Side-chain replacements in a nanobody against phosphocarrier protein NPr

The target was phosphocarrier protein NPr: MTKFSLEIVNIKGLHARASAKLVEVVEGFDASAEVSKDGMSASGDSIMGLLMLAASKGSFIEVETDGPDADALAEALTALVANRFGEET

The starting nanobody, numbered sequentially like the target, was: QLQLVETGGGLVKPGGSLRLSCVVSGFTVGKYLMAWVRQAPGKELEWVSSIHDIVGATYYEDSVKGRFTISTDNAKNTLYLQMSSLKPEDTAVYYCARISLLGTTVEIVHWGQGTQVTVSS

The two are predicted to dock like this:
């Protein structure tokens, strides 16, 4: 189990495409993620759950990963957010 | 247990090309942030390029952008660095490395023995 915090840095934040990309990354690992913001949480395999968090640029999400690949997934999600979910802005 | 083996270095004239390979065993290359780092004689380690295959992210040091390409082949569990337009300043030992982003610092957690690249007339 690995807990960490990530700052949202892309202009659109955790919108539909970004949420879909997050789910796609999680699917690459034998691990699960729980993403939280402002007392609400969502599974890293739920696009709609992630959208409901409404995480905008400049806000922080709390992430917890669990499973055999938990540390690898934590590193991957850190890289994904830093890479603006693959968006130019 | 864990092993990273770099090959493909050599002597090349300025403007030439080389492809470095890093065969990895003990972990899946695409699941981690992988990097090429280099060290010229008497210099500190320099970050050259990195890739996270599952995330789809790549990074290049400014002096190699447009000349070097990092990639992976998951079937062979191998990391590559395609180098073109080589300059004498690229002369160094090149290391394949696995990078950890956990915690507050970026760390090299595994690396190989390196492969020598020499760019000279």
């Amino acid at each position: 189990m690995t807990k960490f915090s990530l700052e949202i840095v892309n202009i659109k934040g955790l919108h539909a495409r970004a949420s879909a990309k997050l789910v796609e990354v999680v699917e690459g690992f034998d691990a699960s993620a729980e993403v939280s913001k402002d007392g609400m949480s969502a599974s890293g395999d739920s696009i709609m759950g992630l959208l409901m968090l409404a995480a905008s640029k400049g806000s922080f999400i709390e992430v917890e990963t669990d499973g055999p690949d938990a540390d690898a997934l934590a590193e991957a999600l850190t890289a994904l957010v830093a890479n603006r979910f693959g968006e130019e802005t | 247990q864990l092993q990273l083996v770099e090959t493909g270095g050599g002597l090349v004239k300025p403007g030439g090309s080389l492809r470095l390979s890093c065969v990895v065993s003990g972990f899946t290359v695409g699941k981690y942030l992988m990097a090429w780092v280099r060290q010229a004689p008497g210099k500190e380690l320099e970050w050259v390029s990195s890739i996270h295959d599952i995330v789809g992210a790549t990074y290049y040091e400014d002096s190699v952008k447009g000349r070097f390409t990092i990639s992976t082949d998951n079937a062979k569990n191998t990391l590559y660095l395609q180098m073109s337009s080589l300059k004498p300043e690229d002369t160094a030992v090149y290391y394949c490395a696995r990078i950890s982003l956990l915690g507050t610092t970026v760390e090299i957690v595994h690396w190989g023995q390196g492969t020598q690249v020499t760019v000279s007339s």

All structures and effects on binding were computer predictions, and none was measured.

The first round gave the nanobody valine in place of Tyr32, threonine in place of Ile54 and threonine in place of Leu102. Tyr32 had rested on target Ala72, Ile54 on target Val25, Gly28 and Phe29, and Leu102 on target Asp71 and Glu75. Predicted binding was greatly reduced, and no reliable complex emerged. Shrinking side chains in all three binding loops probably removed too much nonpolar surface.

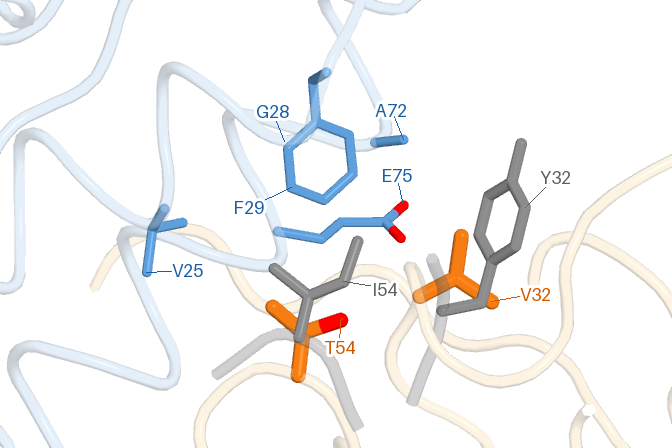
Threonine in place of Ile54 and valine in place of Tyr32 (old side chains gray, new orange), with target Val25, Gly28, Phe29 and Ala72 in blue. In every panel, a dashed line is a polar contact in that particular model; the discussion ignores those that don't recur across predictions.

The second round put phenylalanine in place of His52, which touched target Ala76, and methionine in place of Leu102, beside target Asp71 and Glu75. The modelled interaction got weaker. Phe52 reached target Glu75, Ala76 and Ala79, while Met102 kept only Glu75. Binder Lys31 traded its salt bridge with target Asp69 for a hydrogen bond to the backbone of target Gly28, and binder Ile54 left target Val25. The larger ring may have nudged its neighbours aside.

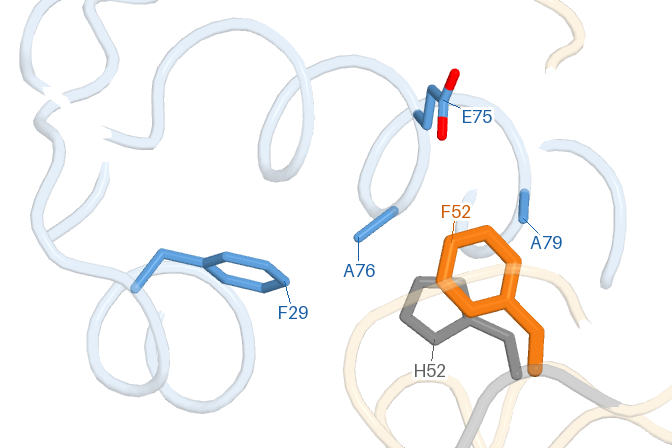
Phenylalanine in place of His52, with target Phe29, Glu75, Ala76 and Ala79.

Next came tyrosine in place of Lys31, asparagine in place of Ser100 and tyrosine in place of Leu102. Lys31 had lain against target Phe29 and paired with target Asp69, Ser100 had hydrogen-bonded to target Glu75, and Leu102 had touched target Asp71 and Glu75. The set was predicted to be very harmful. The nanobody could not be placed with confidence, perhaps because of the added bulk or the lost charge.

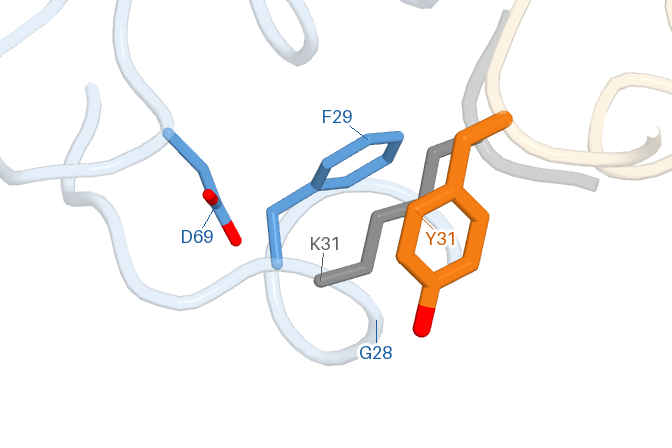
Tyrosine in place of Lys31, with target Gly28, Phe29 and Asp69.

The fourth round tried only aspartate in place of Leu101, which sat against target Ala79. It came out behind in the prediction. Asp101 merely grazed target Glu75 and Thr78, and binder Leu102 lost target Asp71. A carboxylate probably suited neither the nonpolar alanine nor the nearby glutamate.

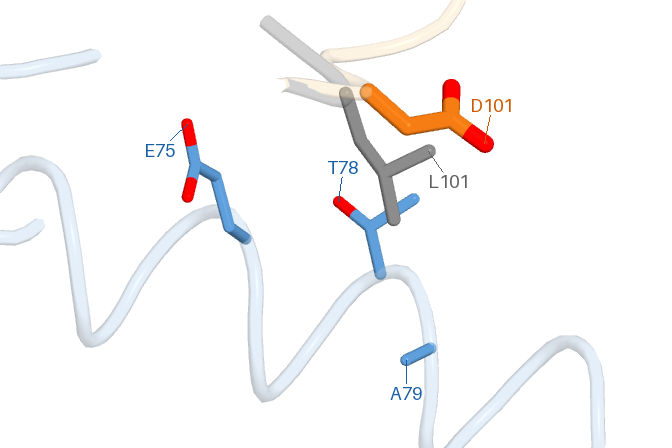
Aspartate in place of Leu101, with target Glu75, Thr78 and Ala79.

The fifth round put tryptophan in place of His52, the neighbour of target Ala76. Predicted binding was sharply reduced, leaving no dependable binding geometry. Together with the phenylalanine variant, this suggested little room for a larger ring against the target helix.

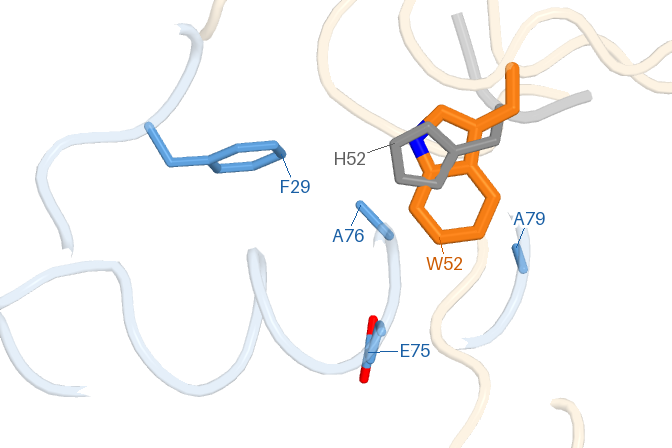
Tryptophan in place of His52, with target Phe29, Glu75, Ala76 and Ala79.

The sixth round combined aspartate in place of Lys31, threonine in place of Gly56 and isoleucine in place of Leu101. Lys31 had engaged target Phe29 and Asp69, Gly56 had brushed target Asn83, and Leu101 had covered target Ala79. The variant came out far behind in the prediction, with its placement uncertain. Charge reversal beside target Asp69 was a plausible cause, although it was not tested alone.

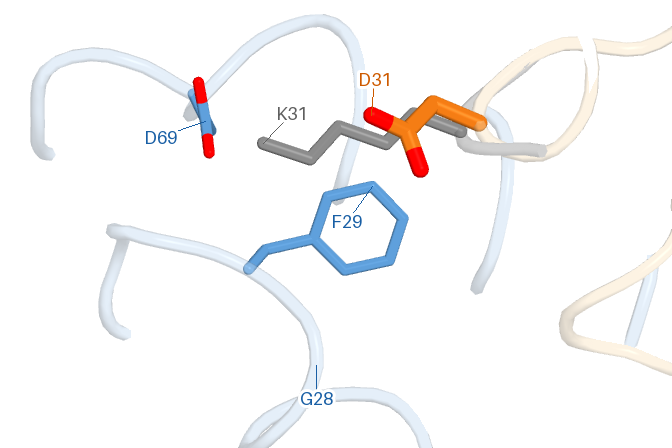
Aspartate in place of Lys31, with target Gly28, Phe29 and Asp69.

The seventh round brought proline in place of Tyr32, which leaned on target Ala72, and leucine in place of Ile99, which scarcely reached target Glu75. The modelled interaction got much weaker, and the starting nanobody remained the parent sequence. There was no trustworthy complex to inspect, but proline removes the aromatic ring and restricts the backbone, so it may have distorted the loop.

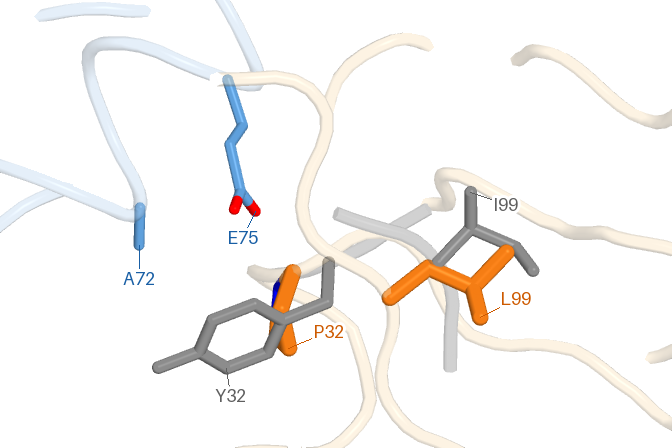
Proline in place of Tyr32 and leucine in place of Ile99, with target Ala72 and Glu75.

The eighth round put leucine in place of Ile54, arginine in place of Ser100 and serine in place of Val106. Ile54 had touched target Val25, Gly28 and Phe29, Ser100 had hydrogen-bonded to target Glu75, and Val106 had no lasting target contact. Predicted binding was improved, and all three entered the parent sequence.

Leu54 kept the same partners, and Ser106 stayed off the interface. Arg100 lay against target Glu75, and both it and binder Arg98 formed salt bridges to that glutamate. Binder Leu102 moved from target Asp71 and Glu75 to target Phe4, while the backbone of binder Gly103 hydrogen-bonded to target Thr78. Charge pairing and a better-seated loop seemed likely reasons, though no replacement was isolated.

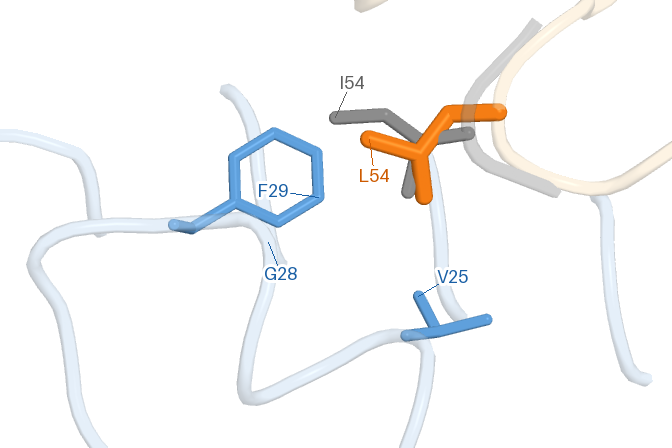
Leucine in place of Ile54, with target Val25, Gly28 and Phe29.

The ninth round tried arginine in place of Gly56, lysine in place of Tyr59 and valine in place of Leu101. Gly56 had skimmed target Asn83, Tyr59 had lightly touched target Ala79, Ala82 and Asn83, and Leu101 now rested on target Thr78. These were predicted to be harmful. Arg56 approached target Lys21, Lys59 found no steady partner, and Val101 only brushed target Glu75 and Thr78. Binder Leu54 lost target Val25, and binder Gly103 its hydrogen bond. Repulsion between positive charges and thinner packing may both have contributed.

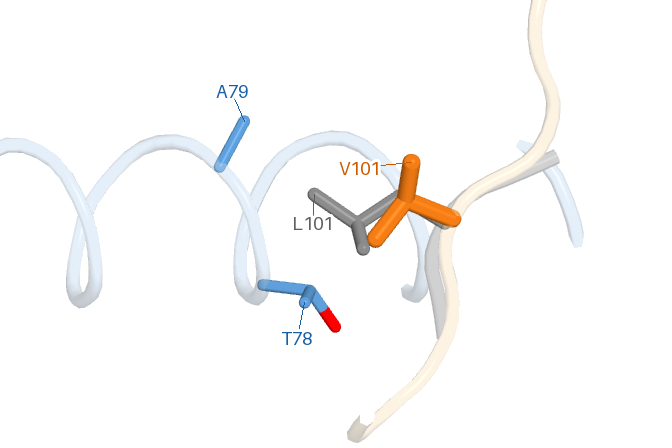
Valine in place of Leu101, with target Thr78 and Ala79.

The tenth round put tyrosine in place of Arg98, a salt-bridge partner of target Glu75. The modelled interaction got stronger, and the replacement joined the parent sequence. Tyr98 hydrogen-bonded to the same glutamate. Binder Lys31 gained a hydrogen bond to the backbone of target Gly28, and binder Tyr59 one to target Asn83, although binder Leu54 left target Val25. With binder Arg100 nearby, a neutral donor may have fitted better than another positive charge.

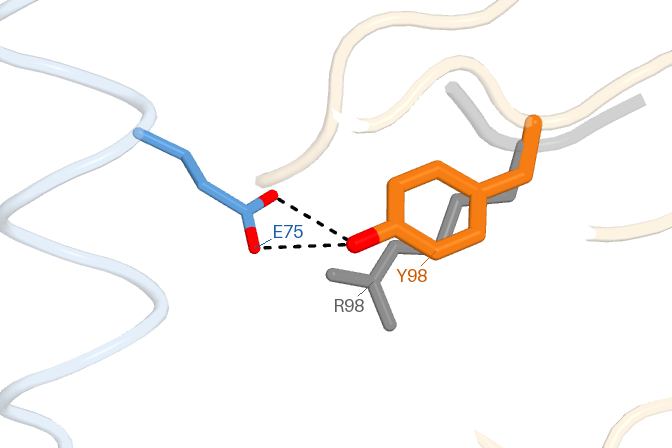
Tyrosine in place of Arg98, with target Glu75.

The eleventh round paired arginine in place of Tyr98, that hydrogen-bond donor, with methionine in place of Leu102, which lay on target Phe4 and Ala74. It came out far behind in the prediction. Arg98 regained its salt bridge, but Met102 kept only target Ala74, and binder Tyr59 and Gly103 lost their hydrogen bonds. The loss exceeded the previous gain, suggesting that the flexible methionine carried a cost of its own.

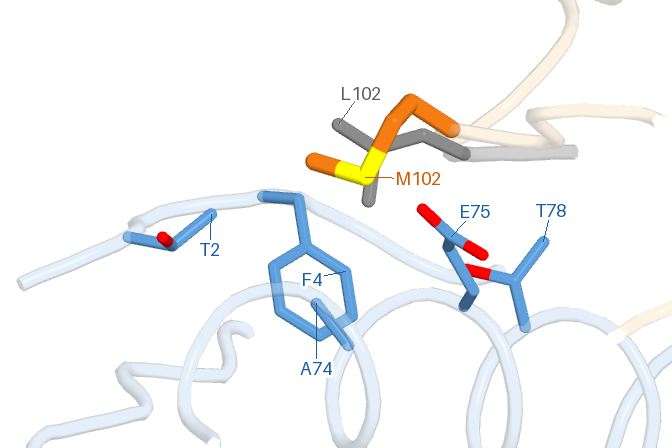
Methionine in place of Leu102, with target Phe4, Ala74, Glu75 and Thr78.

Then came proline in place of Val55, lysine in place of Arg100 and glycine in place of Leu101. Val55 had nestled among target Ala76, Ala79 and Leu80, Arg100 against target Glu75, and Leu101 against target Thr78 and Ala79. Predicted binding was greatly reduced, with no convincing arrangement of the two proteins. Proline and glycine could each have altered a loop's shape while giving up packing on the helix.

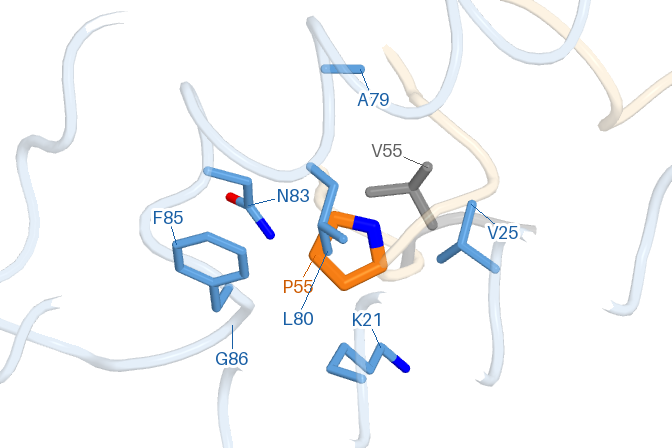
Proline in place of Val55, overlaid on the parent sequence's pose, with target Val25, Ala79, Leu80 and Asn83.

The thirteenth round tested valine in place of Tyr32 alone, where the ring met target Ala72. This was predicted to be very harmful. Val32 made no persistent target contact, and binder Tyr59 lost its hydrogen bond to target Asn83. Valine was probably too short to span the gap, consistent with the earlier variants lacking this ring.

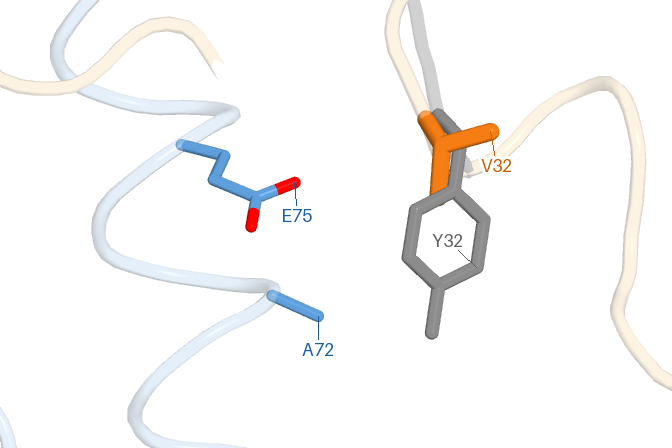
Valine in place of Tyr32, with target Ala72 and Glu75.

The fourteenth round introduced phenylalanine in place of Lys31, tryptophan in place of Val55 and glutamine in place of Ala57. Lys31 had contacted target Gly28 and Phe29, Val55 target Ala76, Ala79 and Leu80, and Ala57 target Asn83. The modelled interaction got much weaker, and the nanobody's position was unresolved. Larger side chains may have crowded a surface that small ones had fitted closely.

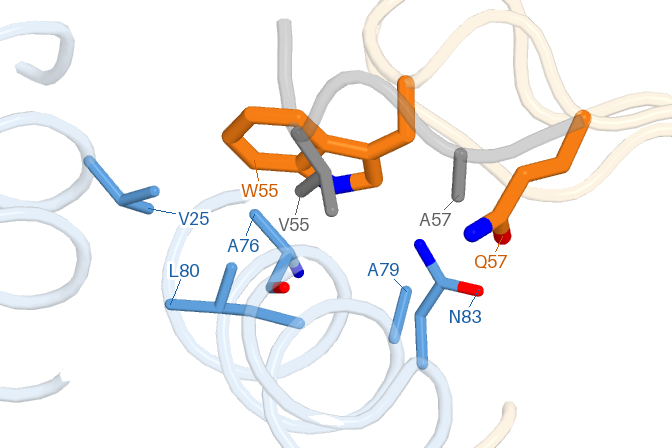
Tryptophan in place of Val55 and glutamine in place of Ala57, with target Val25, Ala76, Ala79, Leu80 and Asn83.

The fifteenth round put leucine in place of Tyr59, hydrogen-bonded to target Asn83, and tyrosine in place of Leu101, which covered target Thr78 and Ala79. The pair was predicted to be helpful, and both entered the parent sequence. Leu59 had no stable target contact, whereas Tyr101 spanned target Thr78, Ala79 and Ala82. Broader coverage of the helix may have outweighed the lost hydrogen bond, though neither replacement was tried separately.

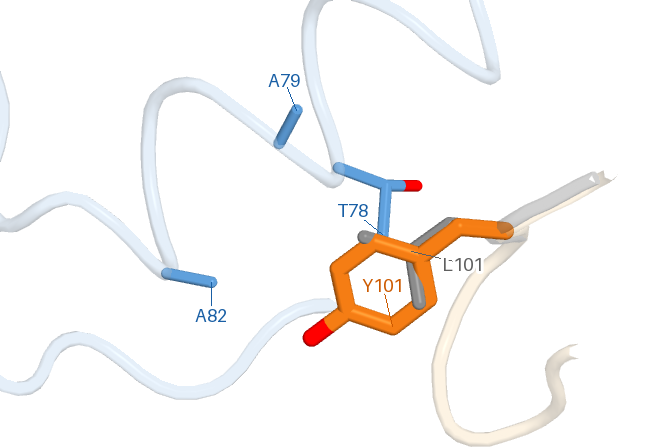
Tyrosine in place of Leu101, with target Thr78, Ala79 and Ala82.

The sixteenth round tried arginine in place of Lys31 and glycine in place of both Arg100 and Leu102. Lys31 had engaged target Gly28 and Phe29, Arg100 had formed a salt bridge with target Glu75, and Leu102 had touched target Phe4 and Ala74. The variant came out far behind in the prediction and yielded no credible complex. The glycines probably stripped away useful contacts and loosened the loop.

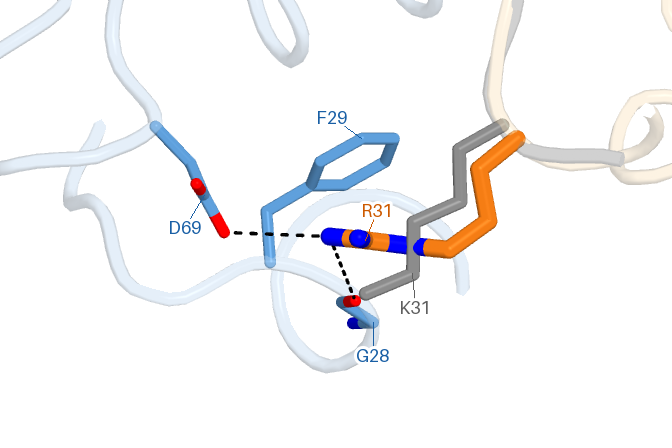
Arginine in place of Lys31, with target Gly28, Phe29 and Asp69.

The best design was that of the fifteenth round, carrying Leu54, Leu59, Tyr98, Arg100, Tyr101 and Ser106. It came out far ahead of the start in the prediction, with a confidently modelled interface.

Its sequence was: QLQLVETGGGLVKPGGSLRLSCVVSGFTVGKYLMAWVRQAPGKELEWVSSIHDLVGATLYEDSVKGRFTISTDNAKNTLYLQMSSLKPEDTAVYYCAYIRYLGTTSEIVHWGQGTQVTVSS

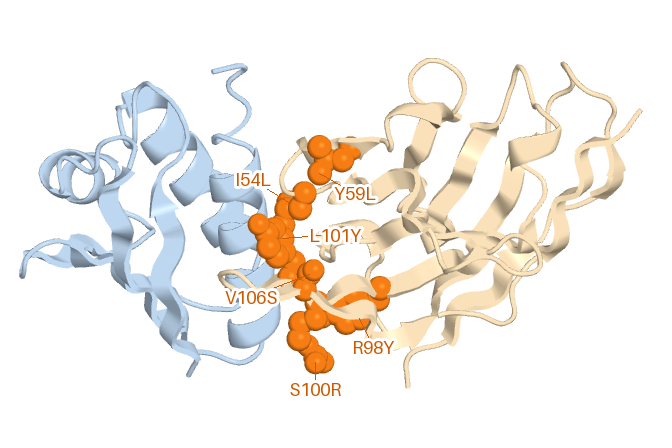
The final complex, with the target pale blue, the nanobody pale orange and side chains that differ from the start as orange spheres.

Overall, the predictions favored a binder that covered the target helix from Ala72 to Asn83 and gave its Glu75 polar partners, here a neutral donor in binder Tyr98 and a positive charge in binder Arg100. The preferred binder used aromatic rings where reach seemed useful, with Tyr32 on target Ala72 and Tyr101 across target Thr78, Ala79 and Ala82, and kept the smaller His52, Val55 and Ala57 close against the helix. On one flank, binder Lys31 and Leu54 met target Phe29, with the lysine also bonding to the backbone of target Gly28. On the other, binder Leu102 offered a branched nonpolar side chain to target Phe4 and Ala74, and the backbone of binder Gly103 bonded to target Thr78.

The predictions most clearly disfavored valine at binder position 32, tryptophan at 52 and aspartate at 101, each tested alone. With less certainty, combined replacements argued against replacing binder Lys31 or Leu102, enlarging binder positions 55 to 57, bringing positive charge near target Lys21, or exchanging contacting side chains for proline or glycine.